The target is a chitin-binding type-4 domain-containing protein from Agaricomycetes.

Target sequence: MFTKCFLITALAAIGASAHGVVTTPTPRGTGSTHKAACGAAVAKKLTDDLTGPIENSLAVVDSSTTDACNLLQCRGFTYADNKAKVQTYSVGDVVDFEIDLVAHHTGYANVSVIDLASNTAIERLFTWPVYADSTLGPSKWPKNDTEFSVTIPDVSSECATAGACAIQWFWYATENSQTYESCVDFVIG

Starting minibinder sequence: MKIVLPDGDSVELDPSDNASKSVPTSSGKKVRASIQKLFDDDDEDEYLILITDKNGEIYIVIVQ

Predicted starting complex, target first:
């Protein structure tokens, strides 16, 4: 965990490496609202590789990228483009997650309910103090890095309307200073 | 909240304002900033802050 003021200058150089995305439940993706908000170049970068870090899009921010482009909310994908993917849950439902973890670079991760209006985690559903540990070979990878379940907490007052909340998988690959977000829209019903 | 950039410039952000937006730095430059509030393992506030400028310099800063 970094201090109160921490500065990372990242130039997208290289190659490769720590990549991941939620595959189950069905995650947010791009659409016309995303493209209008973020501009064609950013939207294309984020869509061409759904597993890539948010930082890959930053090199292509240009004058068509608007203030409606919020890269630190669900990778910049919007509820408006994803209304058909909204899951309906009840408090106490057990929801199975699958992550496509393409490469391992050590960091930390969590899964949270995000209040979309405030862009704030209001409940933490799962946490990994160490995630995608690059010192481990494949036979030692913890299963719950990529296959786990969360229990839907009582967020019925906050998440009663579709578009109010999403479940966000967040991973910061500390090893290479790369940020990943992937979201599942849901409503308590 | 004050974020100091590598060149010594700085930006003042209101952590209760969650919109992605252009803000001035202390030297008068414009950068884009966005904030997501998360919890850490201890339920203490953690802020993710993304700052980009028009030259392509980028920063993700974690504040606790």
């Amino acid at each position: 965990m970094f201090t109160k003021c921490f500065l990372i200058t990242a130039l997208a150089a290289i190659g490769a490496s720590a990549h991941g995305v939620v595959t189950t439940p069905t995650p947010r993706g791009t659409g016309s609202t995303h493209k209008a908000a973020c501009g064609a170049a950013v939207a294309k970068k984020l869509t061409d590789d759904l597993t890539g870090p948010i930082e890959n899009s930053l090199a292509v921010v240009d004058s068509s990228t608007t203030d409606a482009c919020n890269l630190l909310q669900c990778r910049g994908f919007t509820y408006a483009d994803n209304k058909a993917k909204v899951q309906t849950y009840s408090v106490g439902d057990v929801v199975d997650f699958e992550i496509d973890l393409v490469a391992h670079h050590t960091g930390y991760a969590n899964v949270s309910v995000i209040d979309l209006a405030s862009n704030t985690a209001i409940e933490r559903l799962f946490t990994w103090p160490v995630y995608a540990d690059s010192t481990l070979g494949p036979s030692k990878w913890p299963k719950n890095d990529t296959e786990f379940s969360v229990t839907i907490p009582d967020v019925s007052s906050e998440c009663a309307t579709a578009g109010a909340c999403a479940i966000q998988w967040f991973w910061y690959a500390t090893e290479n200073s790369q940020t990943y977000e992937s979201c599942v829209d849901f409503v308590i019903g | 909240m004050k974020i100091v950039l590598p060149d010594g410039d700085s930006v003042e952000l209101d952590p209760s304002d969650n919109a992605s937006k252009s803000v001035p730095t202390s030297s008068g430059k414009k950068v884009r900033a966005s904030i997501q509030k998360l919890f850490d393992d201890d339920d203490e506030d953690e802020y993710l802050i993304l700052i980009t400028d028009k030259n392509g310099e980028i920063y993700i800063v974690i504040v606790q």

All structures and changes in binding described here come from computation, and none has been observed in an experiment.

## Tyrosine at 50

What does tyrosine do in place of Leu50, on the binder's fifth strand? Predicted affinity is lower. The leucine rests against the target's Leu58, Leu71 and Leu72, and with tyrosine no reliable bound arrangement emerges. A large ring with a polar tip may fit this greasy patch poorly.

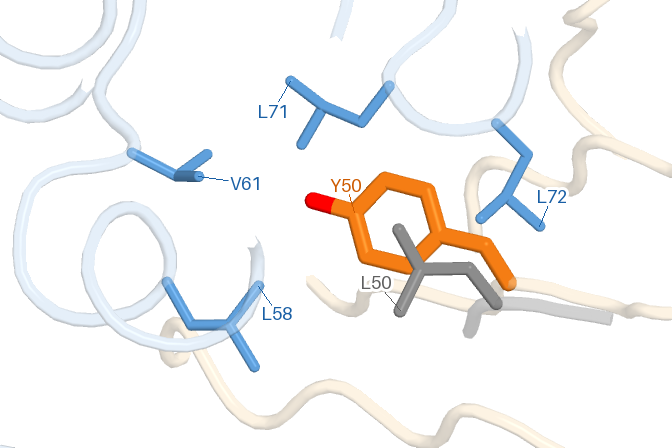
Tyrosine in place of Leu50 near the target's Leu58, Leu71 and Leu72, with the old side chain gray, the new one orange and target residues blue. Each close-up shows one of several predicted models, with close polar atoms joined by dashes; the discussion ignores those that don't recur across predictions.

## Valine at 50

How does the smaller valine fare in place of Leu50? Computed binding goes down, and the binder's placement is again uncertain. Valine is hydrophobic but may not reach the target's leucines. Together, the two variants suggest that size and shape matter here, and Leu50 stays.

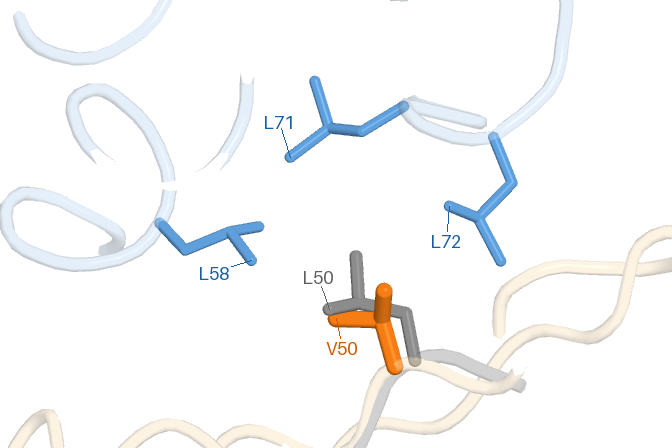
Valine in place of Leu50, with the target's Leu58, Leu71 and Leu72.

## Methionine at 58

What follows from methionine in place of Ile58, on the binder's sixth strand? The swap is predicted to boost binding greatly, making this the best design so far. Both side chains touch the target's own Leu58. Elsewhere, the binder's Arg32 trades a hydrogen bond to the target's Thr65 backbone for packing against Asp67, and Leu50 loses touch with the target's Leu58. Flexible methionine may let the surfaces settle better, though the contacts hardly explain so large a gain.

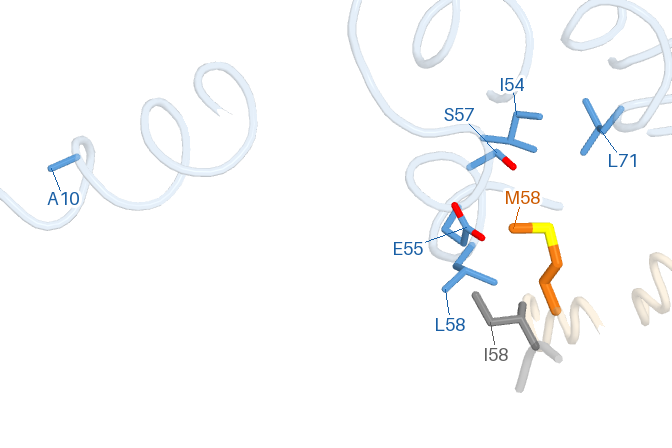
Methionine in place of Ile58, with the target's Ile54, Glu55 and Leu58.

## Phenylalanine at 32

With Met58 kept, what about phenylalanine in place of Arg32, on the fourth strand? Predicted affinity is much lower. Arginine lies against the target's Asp67, whereas the variant has no dependable position on the target. An uncharged ring is probably a poor partner for that acidic loop.

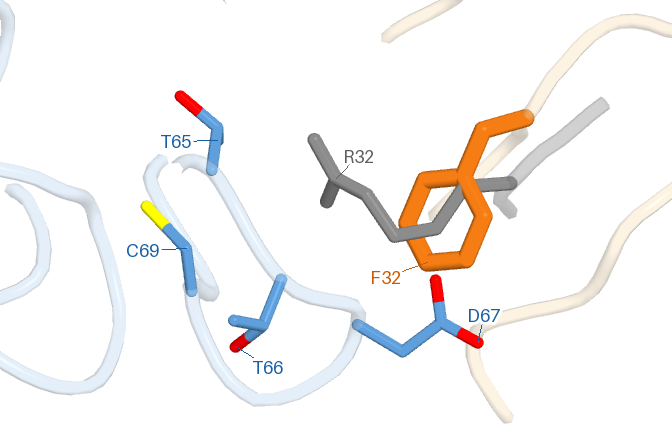
Phenylalanine in place of Arg32, with the target's Thr65 and Asp67.

## Lysine at 52

And lysine in place of Thr52, on the fifth strand? Computed binding goes up, and Lys52 joins Met58 in the best design so far. Threonine has no lasting contact at this stage, while the longer lysine hydrogen-bonds to the backbone of the target's Thr65. Its reach probably helps. The binder's Asn18 also gains a bond to the target's Asn119 backbone.

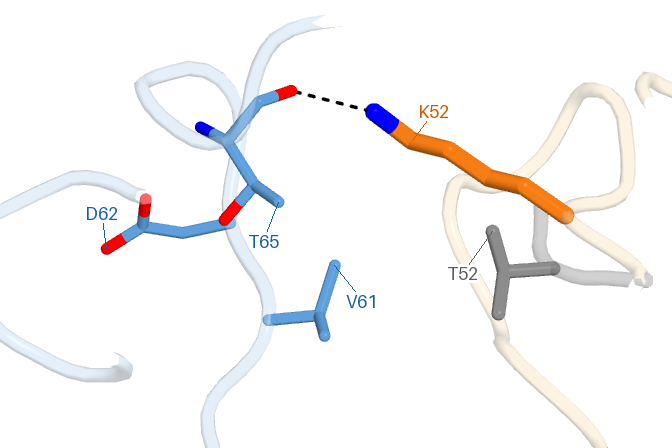
Lysine in place of Thr52, with the target's Val61, Asp62 and Thr65.

## Phenylalanine at 32, alongside Lys52

How does phenylalanine in place of Arg32 behave once Lys52 is present? It is predicted to diminish binding sharply. Arginine's salt bridge to the target's Asp67 disappears, and the binder shifts, setting the ring against the target's Leu58, Val61, Thr65 and Leu71. The binder's Asn18 loses its hydrogen bonds too. The new packing apparently cannot replace these polar links.

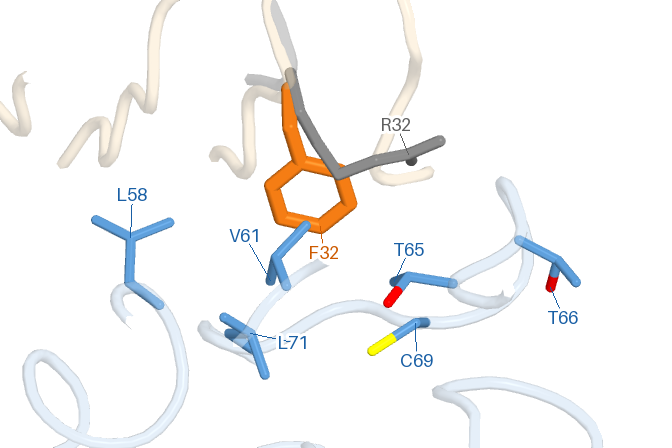
Phenylalanine in place of Arg32 near the target's Leu58, Val61, Thr65 and Leu71, with the old binder laid onto the new pose.

## Threonine at 18

What happens with threonine in place of Asn18, in a binder loop? Predicted affinity is higher, so Thr18 is carried forward with Lys52 and Met58. Asparagine hydrogen-bonds to the target's Thr120 and to the backbone of Ser118 and Asn119. Threonine keeps only the Ser118 bond, so the contacts leave the gain unexplained.

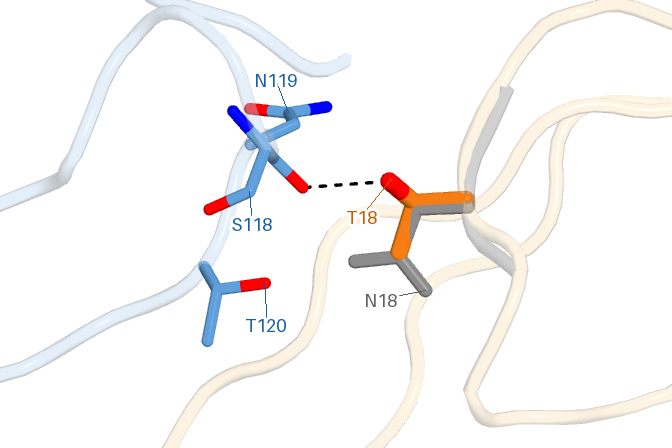
Threonine in place of Asn18, with the target's Ser118, Asn119 and Thr120.

## Tyrosine at 62

What comes of tyrosine in place of Ile62, on the sixth strand? Computed binding goes down. Isoleucine packs against the target's Tyr172, and tyrosine reaches Phe170 as well. Despite further new contacts elsewhere, the binder's Asp40 loses its backbone bond to the target's Arg124, and Asp41 leaves the target's Pro129. The ring may gain local contact at the expense of the wider fit.

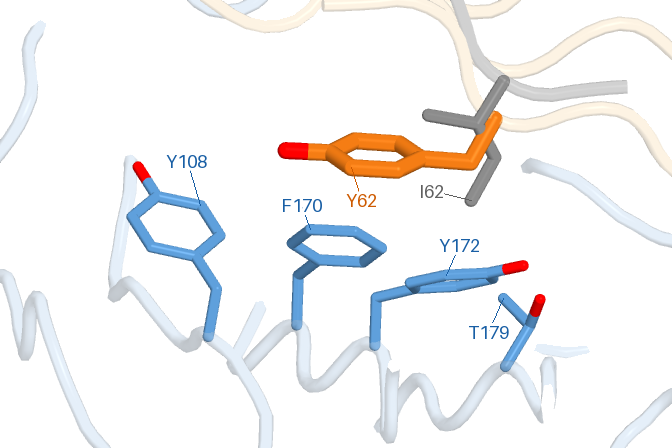
Tyrosine in place of Ile62, with the target's Phe170 and Tyr172.

## Leucine at 36

How does leucine do in place of Gln36, on the fourth strand? Predicted affinity is far lower. Glutamine hydrogen-bonds to the target's Asn119, Gln168 and Leu72 backbone. Leucine still nestles against Leu72 and Asn119 but cannot form those bonds, probably leaving polar groups without partners. The binder's residues 39 to 41 also lose contacts.

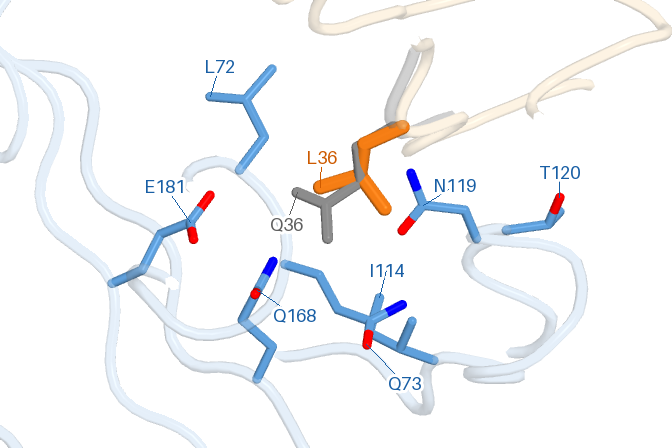
Leucine in place of Gln36, with the target's Leu72, Asn119 and Gln168.

## Asparagine at 61

Does asparagine in place of Val61, on the binder's sixth strand, make a difference? Computed binding is essentially unchanged. Valine touches the target's Ile8, while asparagine has no consistent partner, so that contact seems to contribute little. The best design so far keeps Val61.

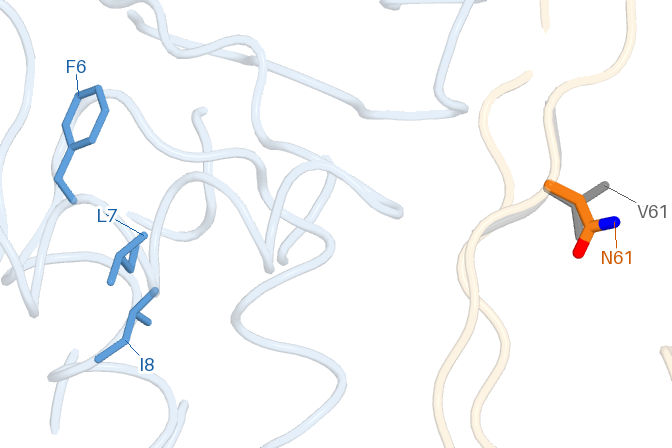
Asparagine in place of Val61, with the target's Phe6, Leu7 and Ile8.

## Lysine at 36

What about lysine in place of Gln36? This swap is predicted to diminish binding greatly, and the bound arrangement becomes uncertain. Glutamine's neutral amide can both donate and accept hydrogen bonds around the target's Leu72, Asn119 and Gln168. Charged lysine only donates and leucine does neither, suggesting that the site needs the amide.

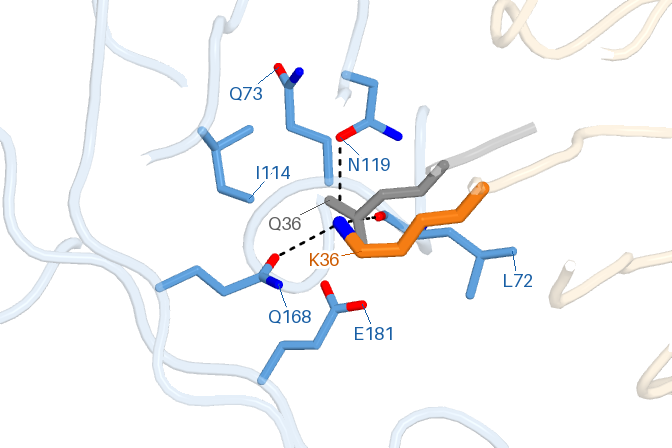
Lysine in place of Gln36, with the target's Leu72, Asn119 and Gln168.

## Leucine at 37

One residue along, what does leucine do in place of Lys37? Predicted affinity is lower. Both residues pair backbone to backbone with the target's Asn119 and Ala121 and lean on Thr120. However, the binder's Phe39 loses the target's Ile122 and Glu123, and Asp40 loses its bond to Arg124. Why those neighbors loosen is unclear.

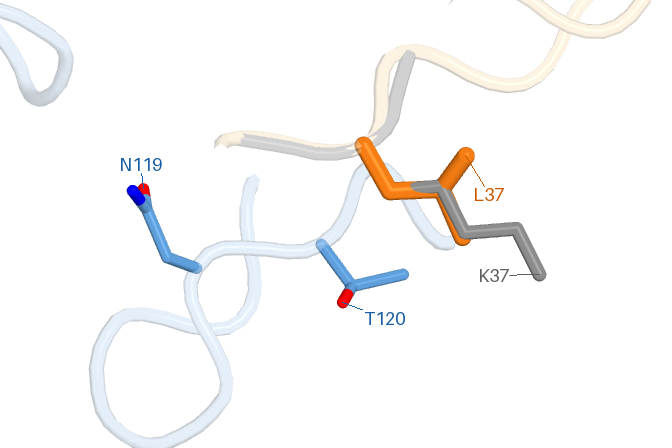
Leucine in place of Lys37, with the target's Asn119 and Thr120.

## Valine at 62

What is the effect of valine in place of Ile62? Computed binding goes down. The shorter side chain still meets the target's Tyr172, and the binder's Ile3 and Gln64 gain contacts, but Phe39, Asp40 and Asp41 lose some. Trimming the side chain may subtly change how the binder sits.

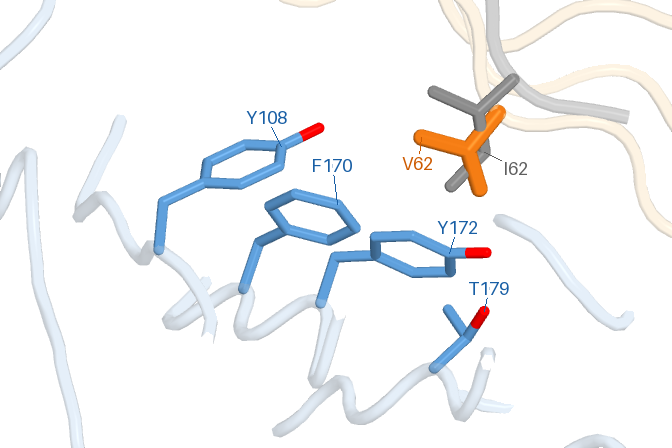
Valine in place of Ile62, with the target's Tyr108, Phe170 and Tyr172.

## Threonine at 62

And the more polar threonine in place of Ile62? It is predicted to diminish binding. Contact with the target's Tyr172 persists, but the binder's Phe39 parts from the target's Glu123, and Asp41 from Pro129. Since larger and smaller replacements all fall short, isoleucine's particular shape seems to suit this aromatic surface.

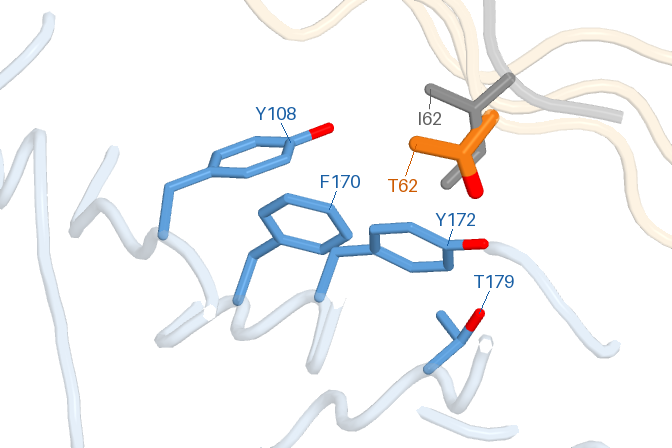
Threonine in place of Ile62, with the target's Phe170 and Tyr172.

## Tyrosine at 38

What does tyrosine bring in place of Leu38, on the fourth strand? Computed binding goes down steeply. Leucine packs against the target's Phe170, and tyrosine adds Asn110, Ala121 and a hydrogen bond to Gln168. Yet the binder's Phe39 stops packing on the target's Arg124, and Asp41 on Pro129. The ring may crowd the site despite its extra contacts.

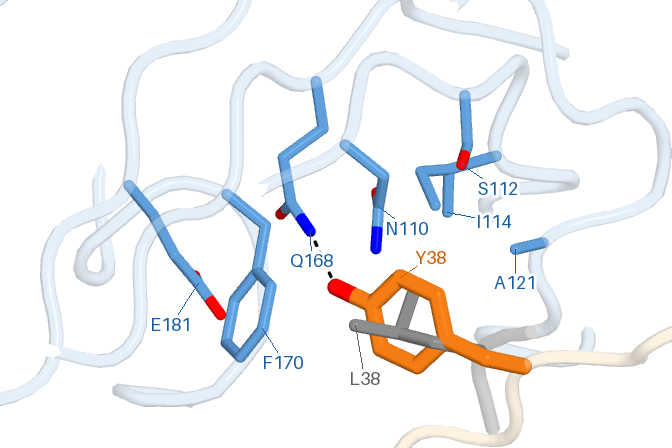
Tyrosine in place of Leu38, with the target's Asn110, Ala121, Gln168 and Phe170.

## Glutamate at 59

How does glutamate fare in place of Tyr59, on the sixth strand? Predicted affinity stays about level. Tyrosine only grazes the target's Ile8, Ala10 and Leu58, and glutamate just brushes Leu58. Such a peripheral position probably tolerates varied chemistry, and the swap is not kept.

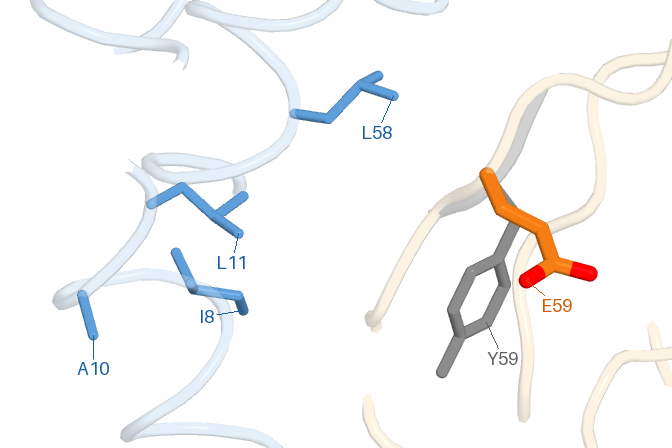
Glutamate in place of Tyr59, with the target's Ile8, Ala10 and Leu58.

## Aspartate at 48

What about aspartate in place of Leu48, on the fifth strand? Computed binding barely moves, and Leu48 remains. Both residues touch the target's Phe170, but aspartate also puts a negative charge near the target's Glu181. That would normally be unfavorable, and the contacts do not show why it is tolerated.

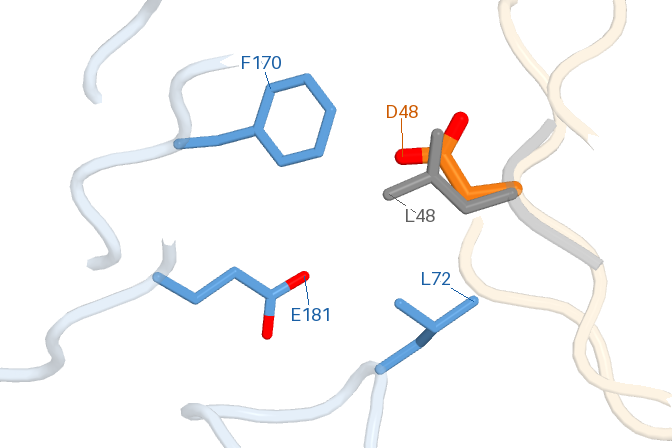
Aspartate in place of Leu48, with the target's Phe170 and Glu181.

## What this target wants

The best design overall carries Thr18, Lys52 and Met58. Its predicted affinity is much higher than that of the start, and its interface is modelled with confidence.

Final sequence: MKIVLPDGDSVELDPSDTASKSVPTSSGKKVRASIQKLFDDDDEDEYLILIKDKNGEMYIVIVQ

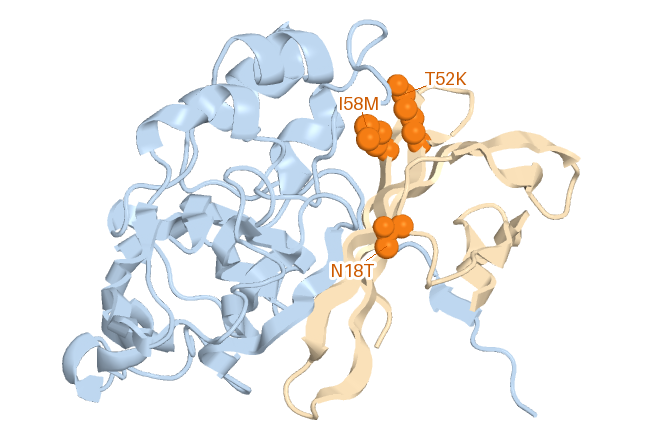
The whole final complex, with the target pale blue, the binder pale orange and the changed side chains as orange spheres.

The predictions favor a binder whose residues 35 to 40 run along the target's Asn119 to Arg124, held by backbone hydrogen bonds and the packing of Phe39. Within that strand, they favor glutamine at 36 for its hydrogen bonds and lysine over leucine at 37. Around it, they favor arginine at 32 for the target's Asp67, a long donor such as lysine at 52 for the Thr65 backbone, and threonine at 18 beside Ser118.

The preferred hydrophobic side chains are medium-sized: leucine at 38 against the target's Phe170, leucine at 50 against Leu72, isoleucine at 62 against Tyr172, and methionine at 58, which ends up against the target's Val61. Binder positions 48, 59 and 61 tolerate the polar swaps tried. The predictions argue against aromatic rings at 32, 38, 50 and 62, smaller side chains at 50 and 62, and giving up the amide at 36.